The surface this binder covers is an exposed strand of SufT, a putative bacterial Fe-S cluster assembly protein, together with the neighbouring strands and loops. It offers backbone groups for hydrogen bonding, a patch of nonpolar side chains and several acidic residues.

Target sequence: MMQSNEPVIFERDCEAALIPAGDTGIIPQGAEGMITQALGGSYTVYIQGNLFRVDGKDADAIGKDPEPAPELPENATPEEVEQLVWDQMRRCFDPEIPINVVELGLVYRCDVSLRDDGTRSVEIDMTLTAPGCGMGDILAYDVREKVKQIPTIEDVSVEIVFDPPWSFEMMSEAAKLQTGMM

Starting minibinder, 64 residues: PPPPPSLAGYFVFVRESAPRRELRFRLSRLGSDREYTKTYRADADRATVWRLMRRALEEALRRQ

A model of the two together, with the target as the first chain:
């Protein structure tokens, strides 16, 4: 966890999501807030009793360098596109255990489909380490936003599921070592 | 021309409604329960929809 208590003023209108419910909307230019967390290139901003997620693509709205969109080679194979999807999910973190959702074993299904018009859709089923925490909707927002930044991906569906229940055995070996659960 | 009214202190909720493909906007003043709601069809590009919504919000502020 990073100590962050940085005041900001929004330099333009900025897309954001309300934490924890994931309701999306716009924070208008001129809003005053405080950055309380920076993780995976995205930010949590406190404004007058509310917490908002600002995706890294919009970091310029709060005076930070914006996260560039992932690059997709002109003749990318389906495997290369799928790898980019997994890479973007690695930038999303469980609210209880600060390890990315892929290393925690939270992603149960990820299907990438090519449409007739050359665009792609992605369907993701994922879970939480703590199913009662109320943070599923904002996590789904984070995953959807990161994956949508991949060129040609137009639709991303993220469903939070609880069957099977998550367990520590689903974590990667690297994640088990990182948490000291060895 | 005079600058537009400030929207600082507000959050504009945006929800896309399936199956009708409608965008619903809700102006919410942080720290109060005051709301405006407007609905637009989702077939317009997002910049156009946001511009219309900003115009509506600025009008609401002038009425205070």
């Amino acid at each position: 966890m990073m100590q962050s208590n940085e005041p900001v003023i929004f330099e333009r209108d900025c897309e954001a999501a309300l934490i924890p419910a994931g309701d999306t909307g716009i924070i208008p230019q001129g809003a005053e807030g405080m950055i309380t967390q920076a993780l995976g290139g995205s930010y949590t901003v406190y404004i007058q009793g509310n917490l908002f997620r600002v995706d890294g693509k919009d970091a310029d709205a709060i005076g930070k360098d914006p996260e560039p969109a992932p690059e997709l080679p002109e003749n990318a194979t389906p495997e290369e596109v799928e790898q980019l999807v997994w890479d973007q999910m690695r930038r999303c973190f469980d609210p209880e255990i600060p390890i990315n959702v892929v290393e925690l074993g939270l992603v149960y299904r990820c299907d990438v489909s090519l449409r007739d018009d050359g665009t792609r859709s992605v369907e993701i089923d994922m879970t939480l380490t703590a199913p009662g925490c109320g943070m599923g909707d904002i996590l789904a927002y984070d995953v959807r936003e990161k994956v949508k930044q991949i060129p040609t991906i137009e639709d991303v569906s993220v469903e939070i599921v609880f069957d099977p229940p998550w367990s520590f055995e689903m974590m990667s070996e690297a994640a088990k070592l990182q948490t000291g659960m060895m | 021309p005079p600058p537009p009214p400030s929207l600082a202190g507000y959050f504009v909720f945006v929800r896309e409604s399936a199956p009708r493909r409608e965008l619903r906007f809700r102006l919410s003043r942080l720290g109060s329960d005051r709301e405006y709601t407007k609905t637009y069809r989702a077939d317009a590009d997002r910049a156009t929809v946001w511009r219309l919504m900003r115009r509506a919000l600025e009008e609401a502020l002038r009425r205070q």

The structures and the effects of all swaps come from computation, and none has been measured in an experiment. Target residues are always labelled as such, and all others belong to the binder.

At the start, V12 and V14 in the binder's first strand make backbone hydrogen bonds with target I26 and T24. F11 lies across a patch that includes target A16, I26, I27 and F52, while F13 meets target L18 and D23. From the helix, W50 and R54 reach target D13.

The F13N, R54A variant is predicted to bind less strongly than the start. F13N replaces the ring against target L18 and D23 with a small polar amide, and R54A removes the charge that pairs with target D13. Either loss could matter, but the design has no reliable placement from which to read new contacts. The start remains the running best.

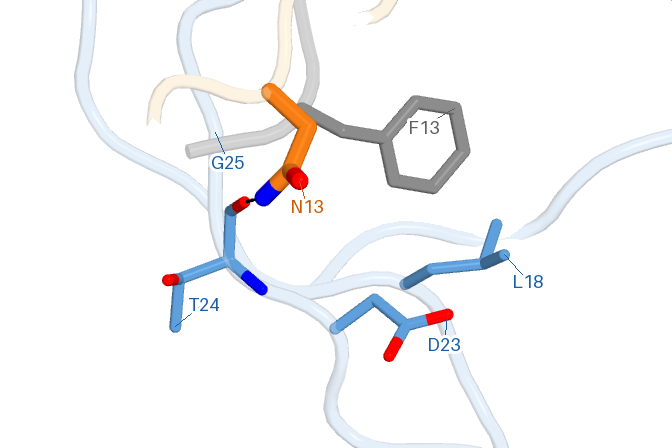
F13N beside target L18, D23, T24 and G25, with the old side chain in gray, the new one in orange and target residues in blue. These views use one predicted model apiece and draw its polar contacts as dashes; some don't hold up in repeat predictions, and the text doesn't count them.

What F11R with L30R does to predicted binding, relative to the running best, is reduce it. F11 covers the nonpolar patch, and L30 rests on target I47 from a loop. The new binding arrangement is uncertain, though burying charged arginines against such a surface is a plausible cost. Both swaps are dropped.

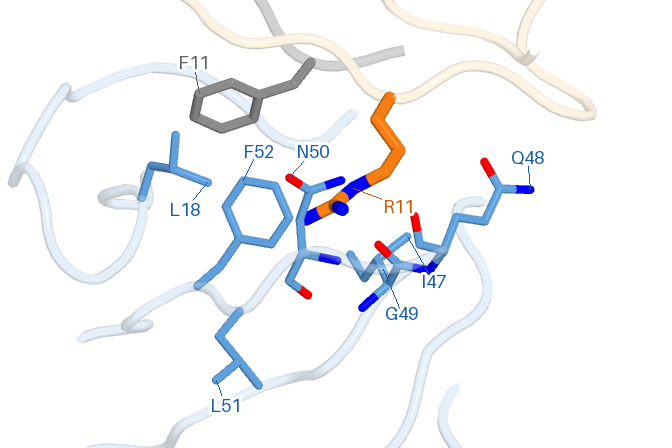
F11R laid onto the earlier design's pose, near target L18, I47, Q48 and F52.

Put simply, A8S with R54D is expected to make this binder stick less tightly. Loop residue A8, which touches target G30, gains a hydroxyl, and the helix partner of target D13 turns negative. Charge repulsion could disfavor the starting arrangement, but no dependable model of the complex confirms it.

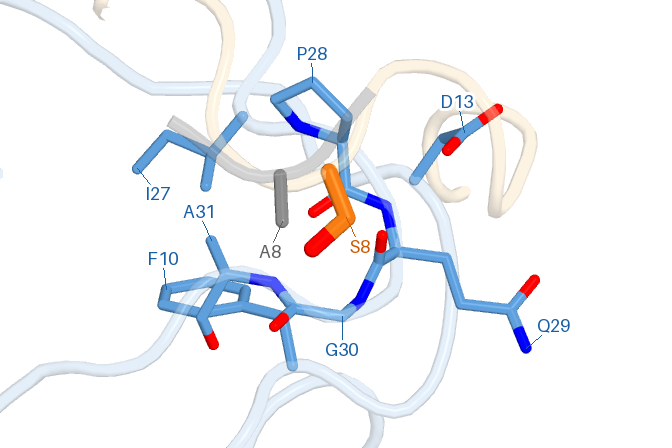
A8S laid onto the earlier design's pose, near target P28, Q29, G30 and A31.

Bottom line on A8L with R46M: poorer predicted binding. Leucine adds bulk where alanine meets target G30, and methionine removes a positive charge from a helix position that only grazes target E15. The design cannot be placed with confidence, so the cause stays open and the start still stands.

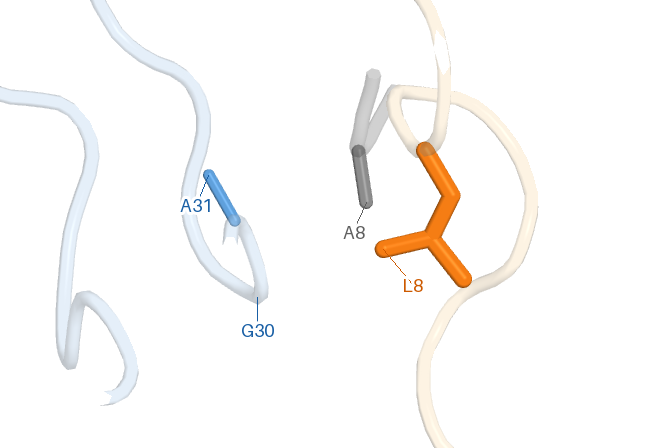
A8L beside target G30 and A31.

On this prediction, F11L with R63A would make binding much stronger. The binder shifts on the target. L11 keeps the phenylalanine's contacts with target I27 and F52, leaves target A16 and T24 through I26, and reaches target P28 and I47. F13 picks up target A16, and L7 gains target D13 and I26. Meanwhile, target D13 loses its packing with W50 and its salt bridge with R54, so that bridge appears dispensable in the new arrangement.

The smaller leucine may let the strand settle into a better fit. Helix position 63 has no lasting target contact before or after, but its share cannot be separated out. Both swaps are carried into the new running best.

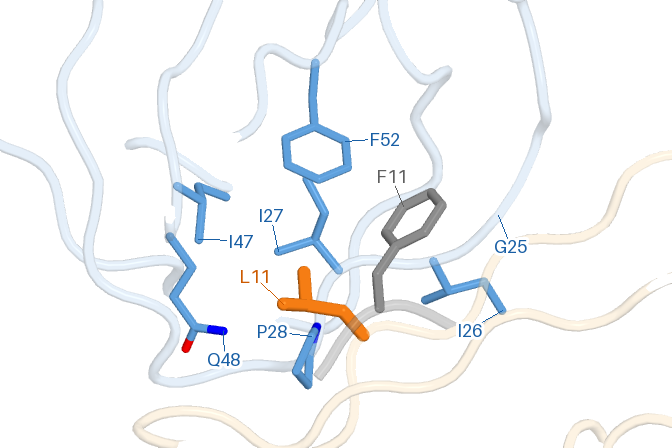
F11L among target I26, I27, P28, I47 and F52.

The P3K, R62A variant is predicted to bind more strongly. Position 3 lies in the N-terminal loop and position 62 near the end of the helix, and neither holds a contact with the target in either design. The contacts do not explain this gain. Both swaps join the running best.

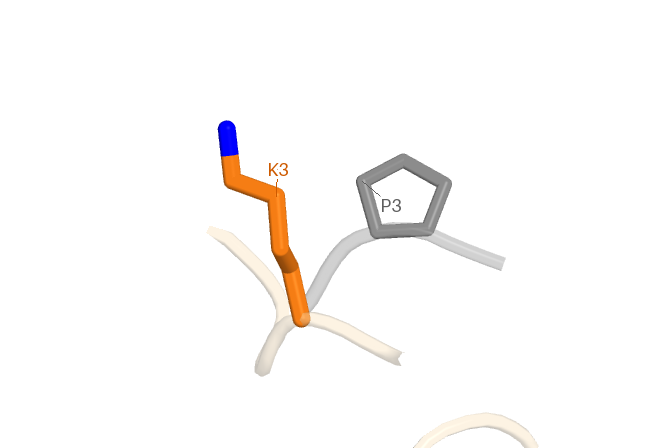
P3K, with no target residue close enough to be drawn.

What L7A with S28Q does to modelled binding is improve it. L7 leans on target D13, I26 and P28, whereas A7 keeps the latter two and forms a backbone hydrogen bond to target D13. A shorter side chain may let the loop's main chain approach more closely. In the second strand, S28 brushes target Q48, and Q28 also brushes target N50. Elsewhere, W50 gains target E15 and L11 leaves target F52. The swaps share the credit and go forward in the running best.

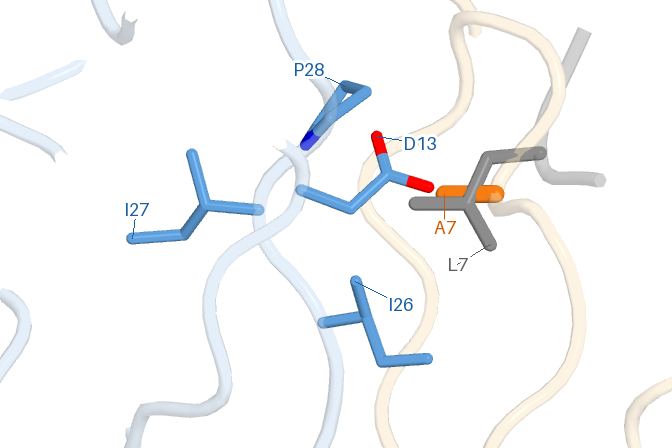
L7A beside target D13, I26, I27 and P28.

Put simply, G9L with F13S is predicted to make the binder stick far less tightly. By now F13 has a broad footprint, spanning target A16 through L18, D23 through I27, and F52. Serine is too small and polar to fill that space. Loop residue G9 only skims target P28, but leucine there could restrict the backbone. Both explanations are inferences, since the design finds no trustworthy position on the target.

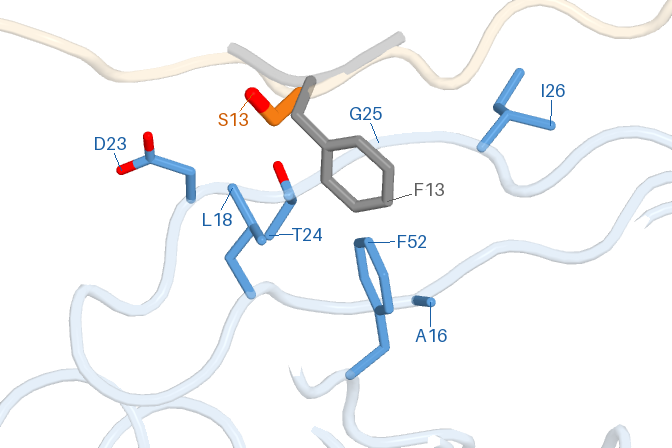
F13S laid onto the earlier design's pose, among target A16, L18, D23, I26 and F52.

Bottom line on S6Q with R29W: much poorer computed binding. S6 in the loop has only a glancing contact with target D13, as does R29 in the second strand with target Q48. Both swaps add bulk, and one removes a charge. The new geometry is unresolved, and the light original contacts do not account for so large a drop.

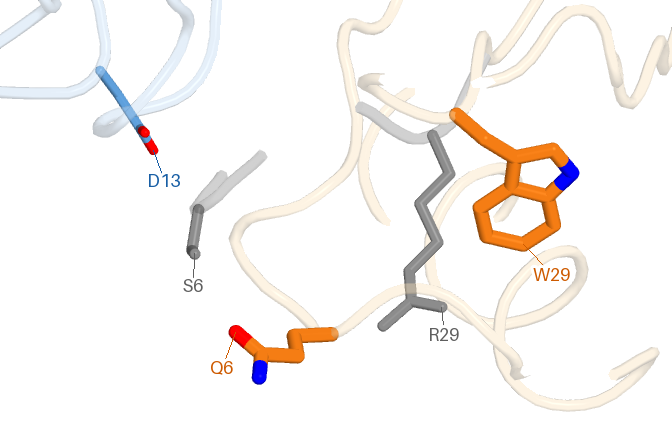
S6Q and R29W laid onto the earlier design's pose, with target D13.

On this prediction, L11F with R26E would make binding much weaker. Position 11 leaves target P28 and I47 and returns to the patch around target A16, I26 and F52. The binder shifts, restoring the starting contacts of A8 with target G30 and L30 with target I47, while A7 loses its hydrogen bond and packing. This supports the idea that the side chain at 11 sets how the binder sits. However, E26 in the second strand also loses arginine's light touch on target L18 and D23, and its negative charge may be unwelcome near that aspartate. Neither swap is kept.

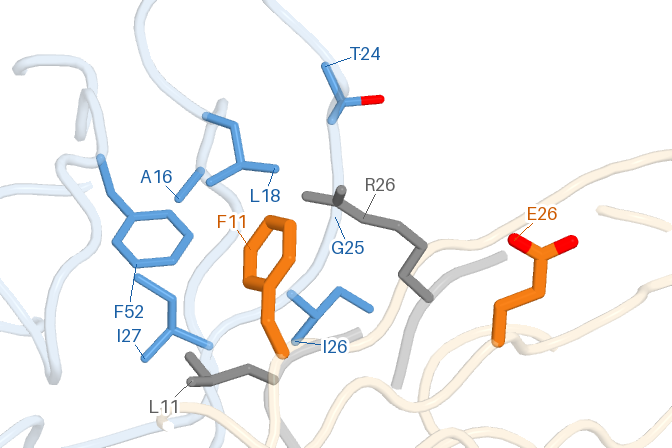
L11F and R26E, with target A16, L18, I26, I27 and F52.

The E16H, R26N variant is expected to bind less strongly. Position 16, in the first strand, has no persistent target contact either way, and N26 gives up the faint contact with target L18 and D23. P4 and V12 gain packing on target I26 and F13 reaches target N50, but A7 loses target I26 and F13 loses target A16 and A17. A poorer seat for F13, or the missing positive charge at 26, may be responsible.

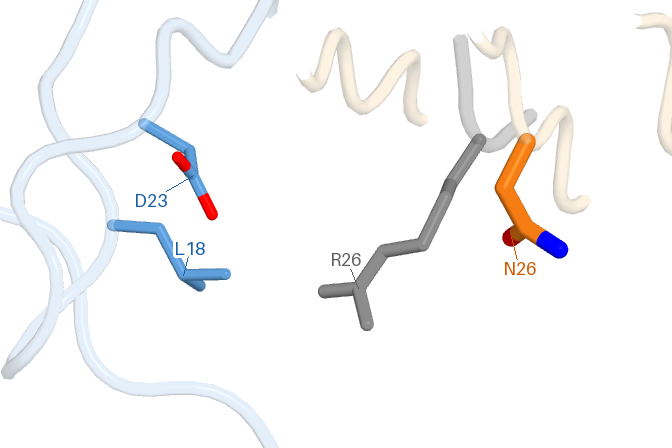
R26N near target L18 and D23.

What R26K with R46K does to predicted binding, relative to the running best, is essentially nothing. K26 no longer grazes target L18 and D23. K46 loses the salt bridge that R46 now makes with target E15, while staying near the like charge of target K148, and F13 loses target L18. These particular contacts seem expendable, at least when both positions stay positive. The running best keeps its arginines.

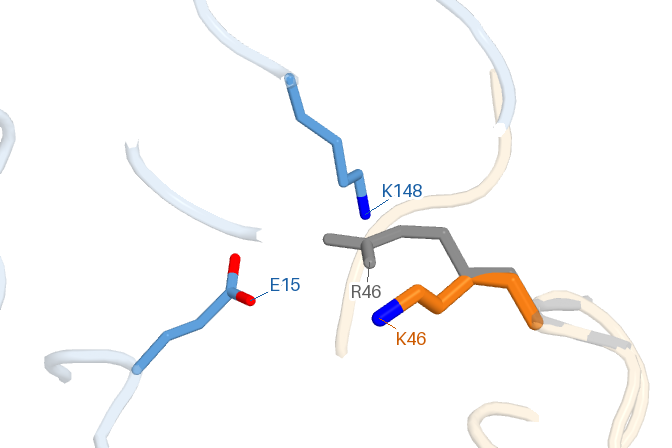
R46K near target E15 and K148.

Put simply, R15N with R46D is expected to loosen the binder's hold. In the first strand, R15 lies against target D23 and forms a salt bridge with it, whereas N15 offers only a hydrogen bond. D46 loses touch with the target. F13 also slips from target A16, A17 and D23, and new contacts from P4, L11 and R29 apparently fail to compensate. Since lysine at 46 gives up the bridge to target E15 with no net cost, the likelier causes are the change at 15, the reversed charge at 46 or the disturbed F13 packing.

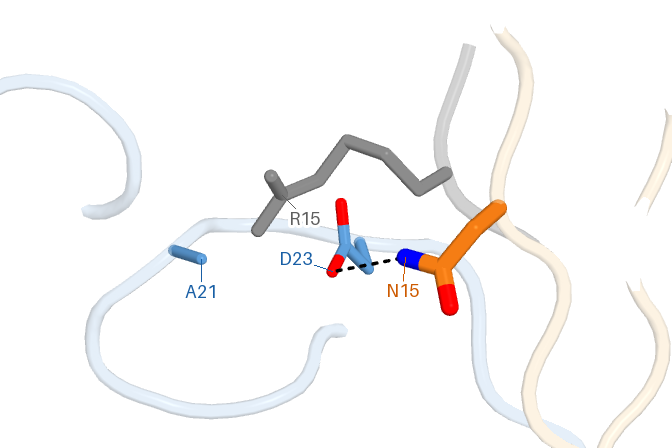
R15N beside target A21 and D23.

Bottom line on G9Q with L30V: predicted binding is far poorer. Both are loop positions near target P28, which G9 skims and L30 covers along with target A31. Valine has a shorter reach than leucine, and glutamine lacks glycine's backbone freedom. As with G9L, no convincing complex emerges. That suggests the glycine matters, although it is never changed alone.

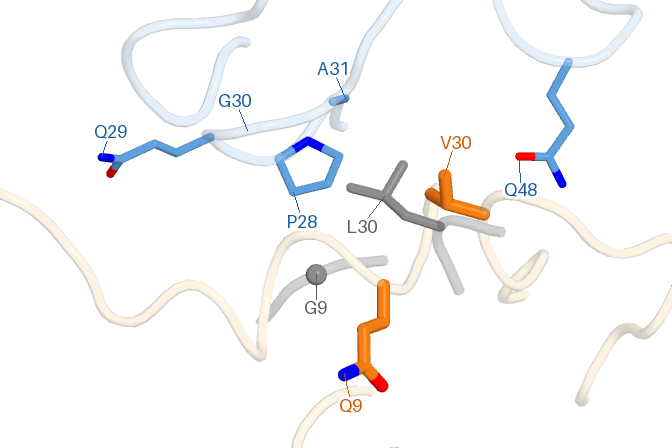
L30V and G9Q near target P28, Q29, G30, A31 and Q48.

On this prediction, A7N with F13W would make binding much weaker. N7 still rests on target I26 and P28, but trades the hydrogen bond to target D13 for one to the backbone of target I26. W13 keeps target L18, D23 and F52 and adds target N50, yet loses target A16, A17 and T24 through I27. The larger ring may not fit where phenylalanine does. New hydrogen bonds from Q28 to target Q48 and N50, and from R29 to target Q48, do not rescue the design.

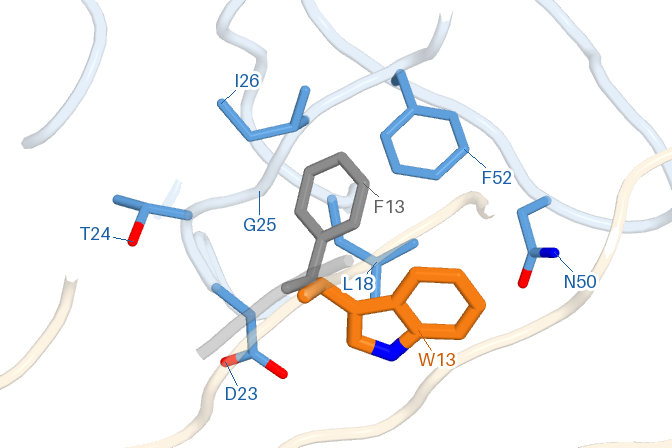
F13W among target L18, D23, I26, N50 and F52.

The V12Y, R15L variant is predicted to bind far less strongly. V12 pairs with target I26 through its backbone, which tyrosine could also do, but the bulky ring may disturb that pairing. Leucine at 15 cannot keep the salt bridge with target D23. The modelled placement is too uncertain to tell these effects apart, and both swaps are dropped.

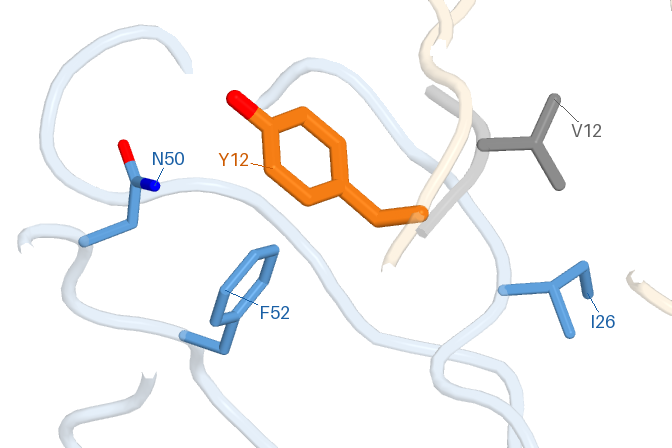
V12Y near target I26, N50 and F52.

The best design overall carries P3K, L7A, F11L, S28Q, R62A and R63A. It is predicted to bind far better than the start, and its interface is modelled with confidence.

Final sequence: PPKPPSAAGYLVFVRESAPRRELRFRLQRLGSDREYTKTYRADADRATVWRLMRRALEEALAAQ

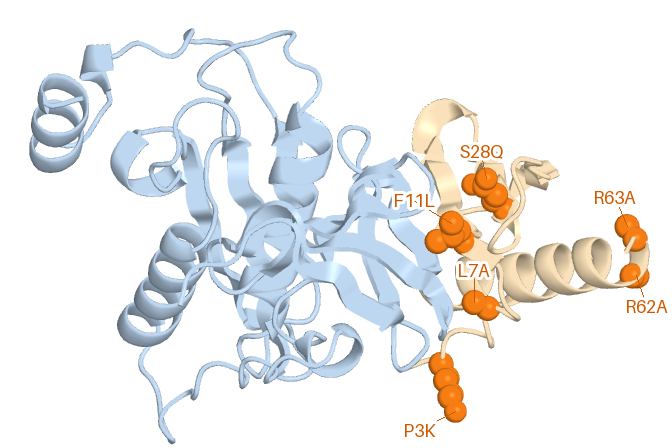
The whole final complex, with the target in pale blue, the binder in pale orange and the side chains that differ from the start as orange spheres.

Against this target, the predictions favor a binder strand that pairs through V12 and V14 with the backbone of target I26 and T24. Along it, they favor phenylalanine at 13 for the broad nonpolar patch, leucine at 11 against target I27, P28 and I47, and arginine at 15 for target D23. In the loops, the preferred design has a small alanine at 7 near target D13, glycine at 9, leucine at 30 on target P28 and A31, and a backbone hydrogen bond from G31 to target Q48. From the helix, the large side chains of W50 and M53 cover target I26, though neither is varied here. Arginine and lysine appear about equally suitable at 26 and 46.

The predictions disfavor designs with a small polar residue or tryptophan at 13, phenylalanine or arginine at 11, tyrosine at 12, a replacement for G9 or L30, or a lost positive charge at 15, 26 or 46. Because every swap is made alongside another, each of these single-position preferences remains an inference.